A helical proline, with a nanobody's tryptophan, leucine and phenylalanine gathered around its ring, marked the modelled binding site on TsaE, a tRNA threonylcarbamoyladenosine biosynthesis protein from Cytophagales. The surrounding surface mixed nonpolar side chains with acidic ones.

The target sequence was: MKTITCGDIEDLPKAAKEVVSFCRDLPVWIFQGEMGAGKTTLIKAIAKEFGVGDIVSSPSFSIVNEYHNDGGETFYHCDFYRIKEQDEVLEIGVDEYIYSGKYCWLEWAENIPDYLPEEFYLIRISVNENDGREMSIKKF

The starting nanobody was: QLQLVESGGGLVQAGGSMRLSCAASGTIRNLWMGWHRQAPGKQRELVAKILAPFTTYDDSVKGRFTISRDNTKNTVYLQMNSLKVEDTAVYYCAAKEKGQKEYAYWGQGTQVTVSS

Backbone model:
Amino acid sequence: MKTITCGDIEDLPKAAKEVVSFCRDLPVWIFQGEMGAGKTTLIKAIAKEFGVGDIVSSPSFSIVNEYHNDGGETFYHCDFYRIKEQDEVLEIGVDEYIYSGKYCWLEWAENIPDYLPEEFYLIRISVNENDGREMSIKKF
Amino acid sequence: QLQLVESGGGLVQAGGSMRLSCAASGTIRNLWMGWHRQAPGKQRELVAKILAPFTTYDDSVKGRFTISRDNTKNTVYLQMNSLKVEDTAVYYCAAKEKGQKEYAYWGQGTQVTVSS
Repeated sequence: MKTITCGDIEDLPKAAKEVVSFCRDLPVWIFQGEMGAGKTTLIKAIAKEFGVGDIVSSPSFSIVNEYHNDGGETFYHCDFYRIKEQDEVLEIGVDEYIYSGKYCWLEWAENIPDYLPEEFYLIRISVNENDGREMSIKKF
Repeated sequence: QLQLVESGGGLVQAGGSMRLSCAASGTIRNLWMGWHRQAPGKQRELVAKILAPFTTYDDSVKGRFTISRDNTKNTVYLQMNSLKVEDTAVYYCAAKEKGQKEYAYWGQGTQVTVSS
């Protein structure tokens, strides 16, 4: 388990580097936190650490976004917020993303627990008493 | 065949606390583990389930009960706080594979009695 404190936005690139360094041995990373905690903001900072400059999306469902860096690596950002019944993700072929071997950054994965791999990182983001962020990282 | 053995039940005063344990004969790492209860004359109902890190609780116990697990001991726990007479039931530990609709493995049950 690793804990990272991020006091303000200027700390975010350092926090993203620490997340990448700790989590890079598994492709699936789950981000947990209340709405507005900064999950998507952290994911964007992580994408930048991998060299994703401009966001390039293929046409897709609103649930999965695909990104590329200049080195030709592909990354998936999945947001399951709107999933009401987990089997809905079969229609978008979620297995093709989660089991691709490519980095998958998942938000609201508690909505699809049966579709997750056996091993992944959980990154929890909470707001601390000074309106900063505390991140905890645990391997599952 | 996975075996599940509950322990920790008994008599407790209303407002009290109790912890149930469920020891499994094999790995529980990738299984949904659940606690169910059956009160006299009622159907058995799901109380809480866990596939770490994900947990789900029945509304009647939310905030009072906590499910947890120790994969190294193959053990699941149910911490029950602020107990009410309505929590009186036989509590069963159960397990199912991911993607399955029904729990396939069941313990023998342990009685919890909450007195006023």

Every structure and every effect on binding described here was computed, not measured. Residues are numbered sequentially along each chain, without an antibody numbering scheme.

All three of the nanobody's complementarity-determining regions (CDRs) met the target. In CDR1, Trp32 lay on that proline, TsaE's Pro113, and Asn30 rested against TsaE's Glu118. CDR2 offered a nonpolar stretch from Leu51 to Phe54, while Lys98 and Gly99 of CDR3 engaged the target's Asp114.

The first mutant changed Ala52 to Gly in CDR2 and was more likely to bind, by the model. The alanine had rested against the target's Phe140, which glycine only grazed. The reduced contact did not explain the gain, although glycine's backbone freedom may have let the loop settle more comfortably. This mutant became the working design.

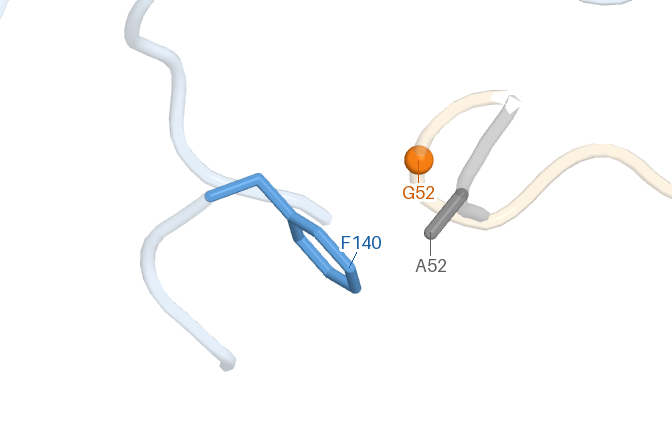
Ala52 to Gly beside the target's Phe140, with the old side chain in gray, the new residue in orange and the target in blue. Each close-up shows one of several predicted models, with close polar atoms joined by dashes; the text counts only contacts that most of the models share.

Changing Arg29 to Asn in CDR1 left the predicted likelihood of binding about the same. Arginine had formed a salt bridge with the target's Glu119, whereas asparagine found no lasting partner. The bridge apparently contributed little, as is common for ion pairs exposed to water. The working design kept arginine.

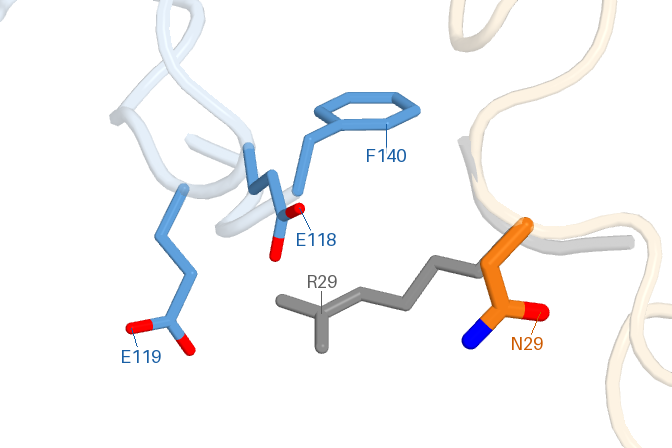
Arg29 to Asn, with the target's Glu118, Glu119 and Phe140.

Phe54 to Tyr, in CDR2, made binding far less likely in the model. The phenyl ring had nestled among the target's Ala109, Glu110, Pro113 and Leu116, but the mutant could not be placed reliably. Tyrosine adds only a hydroxyl, so this niche may have lacked room or a hydrogen-bonding partner for it.

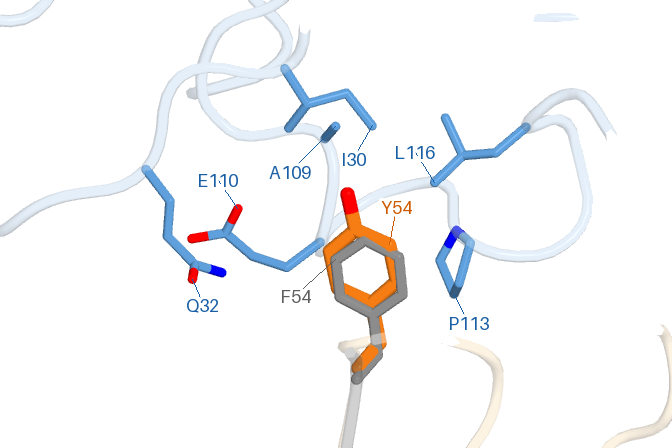
Phe54 to Tyr among the target's Ala109, Glu110, Pro113 and Leu116.

With Phe54 to His, the model again judged the nanobody much less likely to bind than the working design. No dependable arrangement replaced the phenyl ring's fit against the target's Pro113 and its neighbors. Histidine is smaller and more polar, which suggested that aromatic character alone was insufficient.

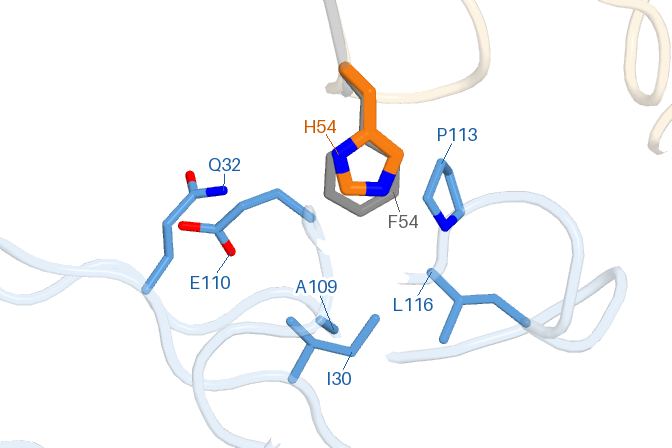
Phe54 to His, laid onto the working design's pose, near the target's Ala109, Glu110, Pro113 and Leu116.

A CDR1 double mutant, Arg29 to Leu with Trp32 to Tyr, was far less likely to bind, by the model. Arginine had paired with the target's Glu119, while tryptophan had covered Pro113 and hydrogen-bonded to Asp114. The mutant's position was uncertain. The earlier tolerance of asparagine at position 29 cast suspicion on the loss of tryptophan, but this mutant could not separate the two mutations.

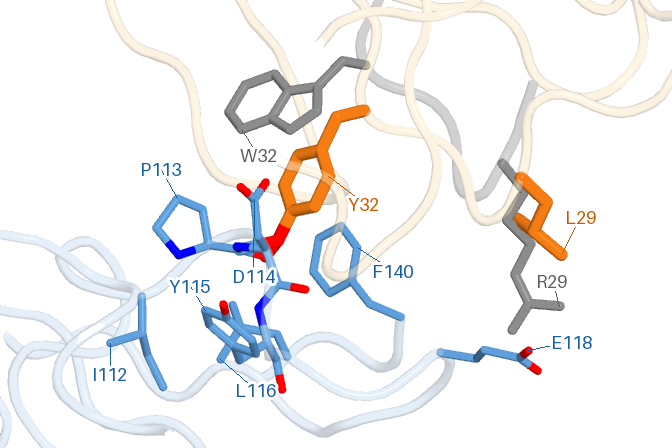
Arg29 to Leu and Trp32 to Tyr, with target residues including Pro113, Asp114, Glu118 and Phe140.

Mutation of Leu51 to Trp in CDR2 sharply lowered the computed likelihood of binding. Leucine had leaned on the target's Pro113, and no convincing complex emerged with tryptophan. Because the nanobody's Trp32 and Phe54 shared that proline, a bulky indole may have crowded the cluster.

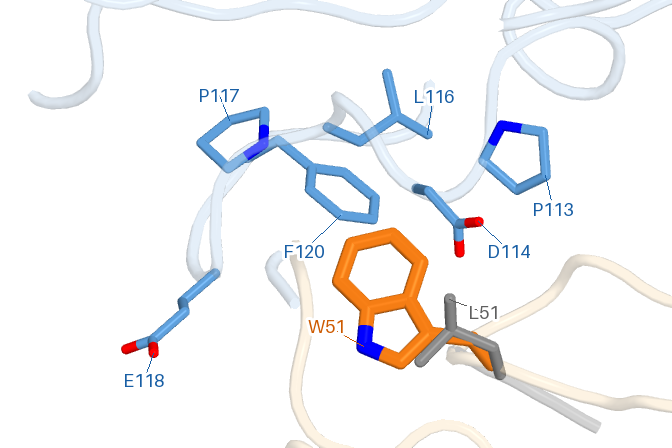
Leu51 to Trp near the target's Pro113, Asp114, Leu116 and Phe120.

Further along CDR2, Pro53 to Val gave a mutant predicted to be far less likely to bind. Proline had fitted against a hydrophobic patch formed by the target's Phe120, Leu122 and Phe140, whereas the mutant had no well-defined placement. Valine is also nonpolar and similar in size, so proline's ring shape or its restraint of the backbone probably mattered.

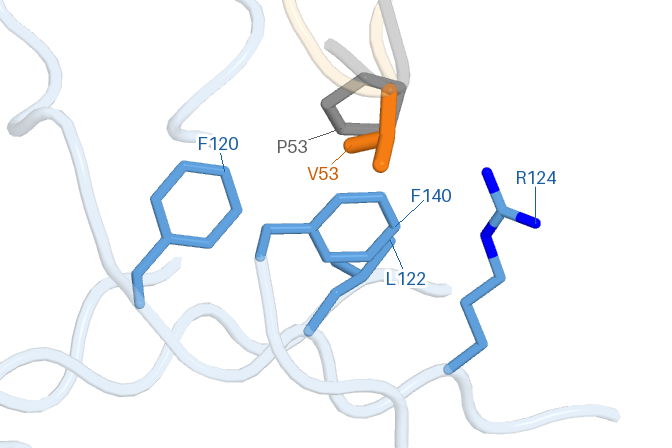
Pro53 to Val, with the target's Phe120, Leu122, Arg124 and Phe140.

Trp32 to Tyr, made alone, left the nanobody much less likely to bind, according to the model. The indole had combined a broad face for the target's Pro113 with a hydrogen bond to Asp114. Tyrosine can in principle do both jobs, yet it yielded no trustworthy complex, perhaps because its ring is smaller and its donor differently placed. This mutation was enough to account for the double mutant's decline.

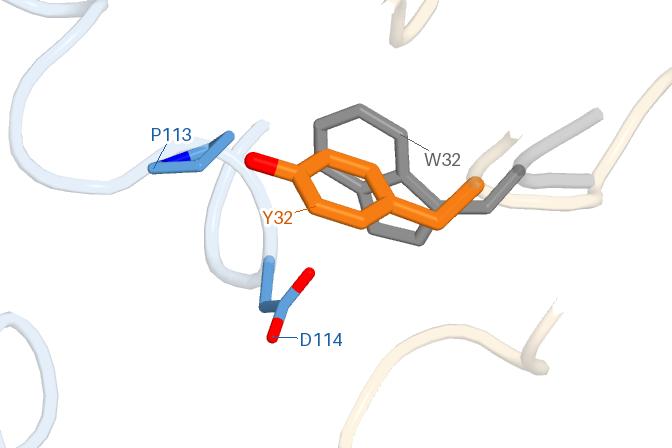
Trp32 to Tyr beside the target's Pro113 and Asp114.

Predicted binding also became far less likely on changing Pro53 to Glu. Proline's seat on the target's Phe120, Leu122 and Phe140 gave way to an uncertain arrangement. Like valine, glutamate lacked the constraining ring, and it presumably added the cost of bringing a charge against a nonpolar surface.

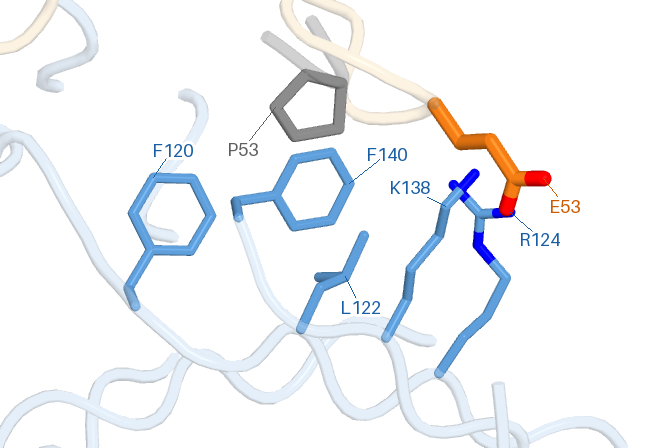
Pro53 to Glu, with the target's Phe120, Leu122, Arg124, Lys138 and Phe140.

Arg29 to Lys in CDR1, together with Tyr103 to Phe in CDR3, produced a mutant that the model found more likely to bind. Arginine's salt bridge to the target's Glu119 disappeared, and lysine merely brushed Glu118 and Glu119. Neither aromatic residue at position 103 touched the target consistently. These contacts left the gain unexplained, and neither mutation could be credited alone. Both joined Gly52 in the working design.

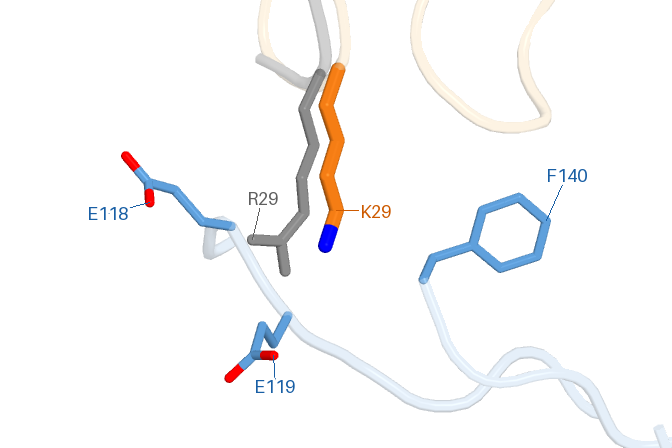
Arg29 to Lys near the target's Glu118, Glu119 and Phe140.

Against this new working design, Lys98 to His in CDR3 was computed to be far less likely to bind. Lysine had lain along the target's Asp114 and hydrogen-bonded to the backbone of Leu116, but the mutant could not be positioned with confidence. A short, mostly neutral imidazole probably could not reproduce the reach of lysine's flexible chain and terminal amine.

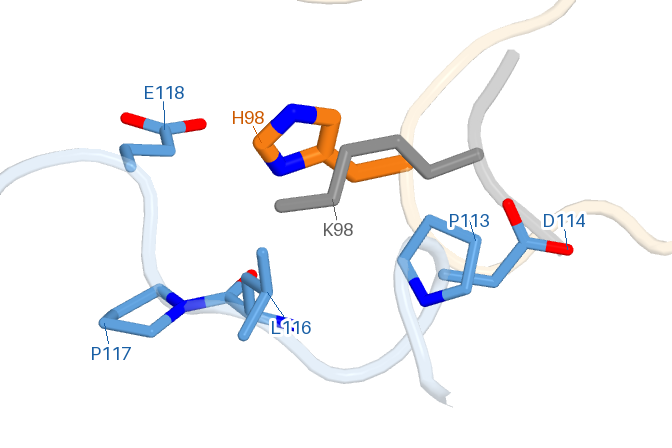
Lys98 to His, with the target's Pro113, Asp114, Leu116, Pro117 and Glu118.

Back in CDR2, Phe54 to Asn greatly reduced the modelled chance of binding. The small amide gave no reliable counterpart to the ring's contacts with the target's Ala109, Glu110, Pro113 and Leu116. Tyrosine, histidine and asparagine differ in size but are all more polar than phenylalanine, pointing to a preference for a wholly nonpolar ring.

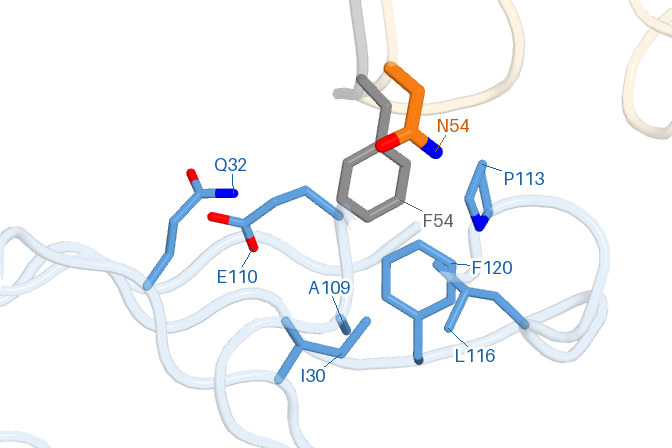
Phe54 to Asn among target residues including Ala109, Glu110, Pro113 and Leu116.

The CDR1 mutant Trp32 to Ile was, by the model, far less likely to bind. Its placement was unresolved, where tryptophan had held both Pro113 and Asp114 of the target. Isoleucine is hydrophobic but has neither a flat face nor a side-chain donor. Taken with the tyrosine result, this implied that the indole's particular geometry counted.

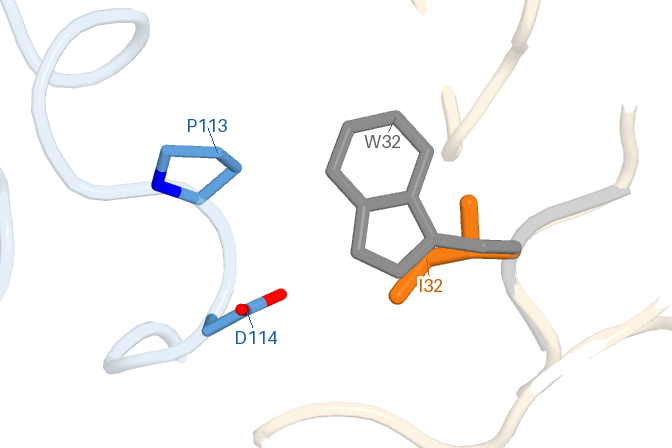
Trp32 to Ile, laid onto the working design's pose, beside the target's Pro113 and Asp114.

Changing Gly99 to Arg in CDR3 made the nanobody more likely to bind in the model. Glycine had offered only a backbone hydrogen bond to the target's Asp114. Arginine kept it, added a hydrogen bond to that residue's backbone, lay against the target's Asp114 and Tyr115, and formed a salt bridge with its Asp95. A long, positively charged side chain seemed well matched to this acidic region, and the mutation entered the working design.

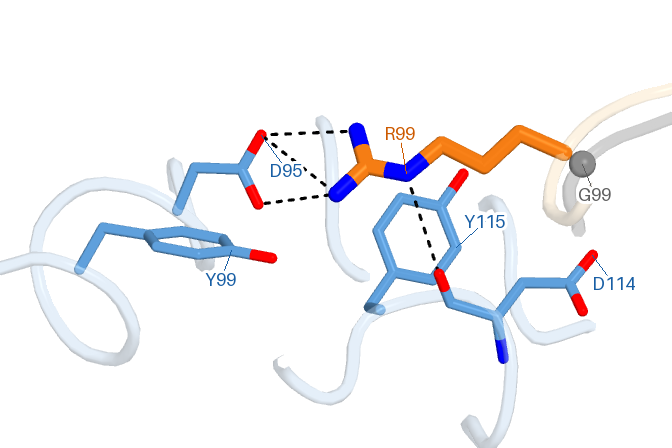
Gly99 to Arg in the nanobody, with the target's Asp95, Tyr99, Asp114 and Tyr115.

A further mutation there, Arg99 to Tyr, made predicted binding far less likely. Tyrosine preserved the hydrogen bonds to the target's Asp114 and the packing against Asp114 and Tyr115, but lost the salt bridge to Asp95. Charge pairing therefore appeared to be central to arginine's advantage, and arginine was retained.

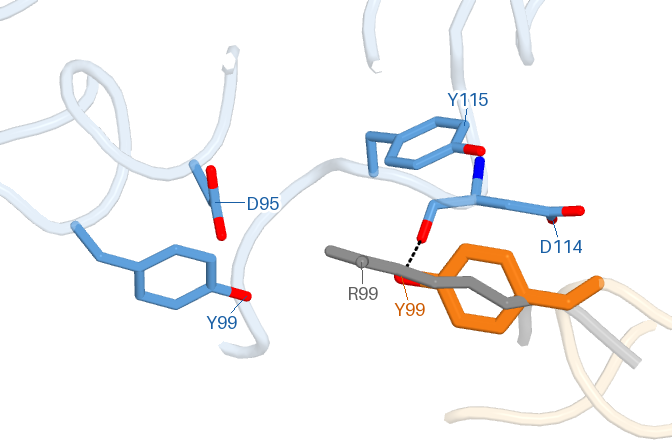
Arg99 to Tyr in the nanobody, with Asp95, Tyr99, Asp114 and Tyr115 of the target.

Combining Leu51 to Ile with Pro53 to Gly in CDR2 gave a mutant that was much less likely to bind, by the model. Leucine had touched the target's Pro113, and proline its Phe120, Leu122 and Phe140, but the mutant's contacts could not be established. Glycine may have loosened the loop and uncovered the patch, or isoleucine's branching may have altered the fit. Their effects were not separated.

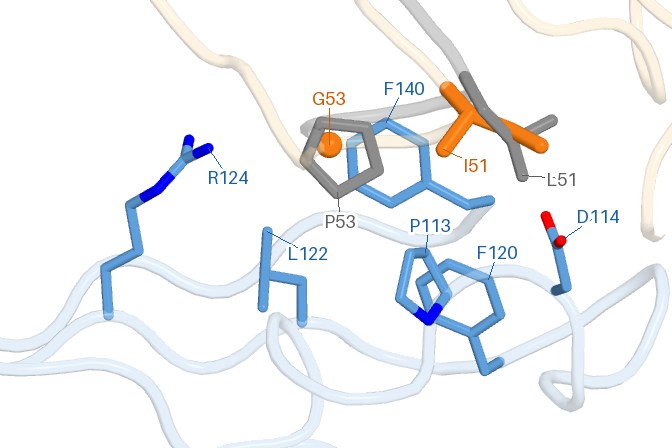
Leu51 to Ile and Pro53 to Gly, with target residues including Pro113, Phe120, Leu122 and Phe140.

The best design overall carried Arg29 to Lys, Ala52 to Gly, Gly99 to Arg and Tyr103 to Phe. By the model, it was far more likely to bind than the starting nanobody, and its interface was predicted with confidence.

Its sequence was: QLQLVESGGGLVQAGGSMRLSCAASGTIKNLWMGWHRQAPGKQRELVAKILGPFTTYDDSVKGRFTISRDNTKNTVYLQMNSLKVEDTAVYYCAAKEKRQKEFAYWGQGTQVTVSS

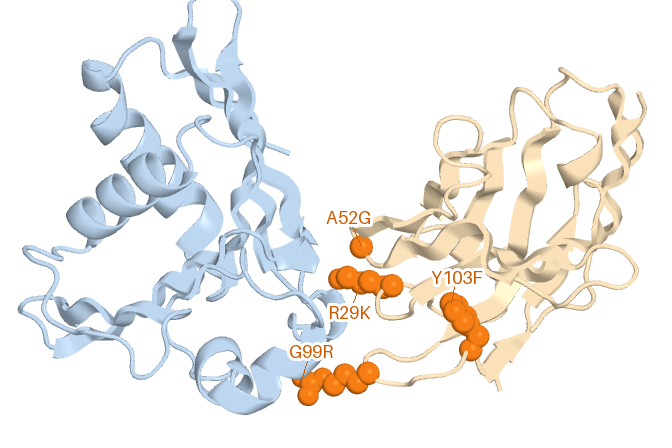
The whole final complex, with TsaE in pale blue, the nanobody in pale orange and the side chains that differ from the start as orange spheres.

The predictions favored a binder that enclosed TsaE's Pro113 with an indole at position 32, a leucine at 51 and a nonpolar phenyl ring at 54. They also favored a proline at 53, preceded by glycine, for the target's Phe120, Leu122 and Phe140. Around the target's Asp114 they preferred long, basic side chains: lysine at 98 to reach the Leu116 backbone, and arginine at 99 to pair with Asp95. The salt bridge from binder position 29, by contrast, appeared dispensable. The changes to avoid, by the model, were added polarity at 54, extra bulk at 51, loss of proline at 53, smaller substitutes for tryptophan at 32, and loss of the long, positively charged side chains at 98 and 99.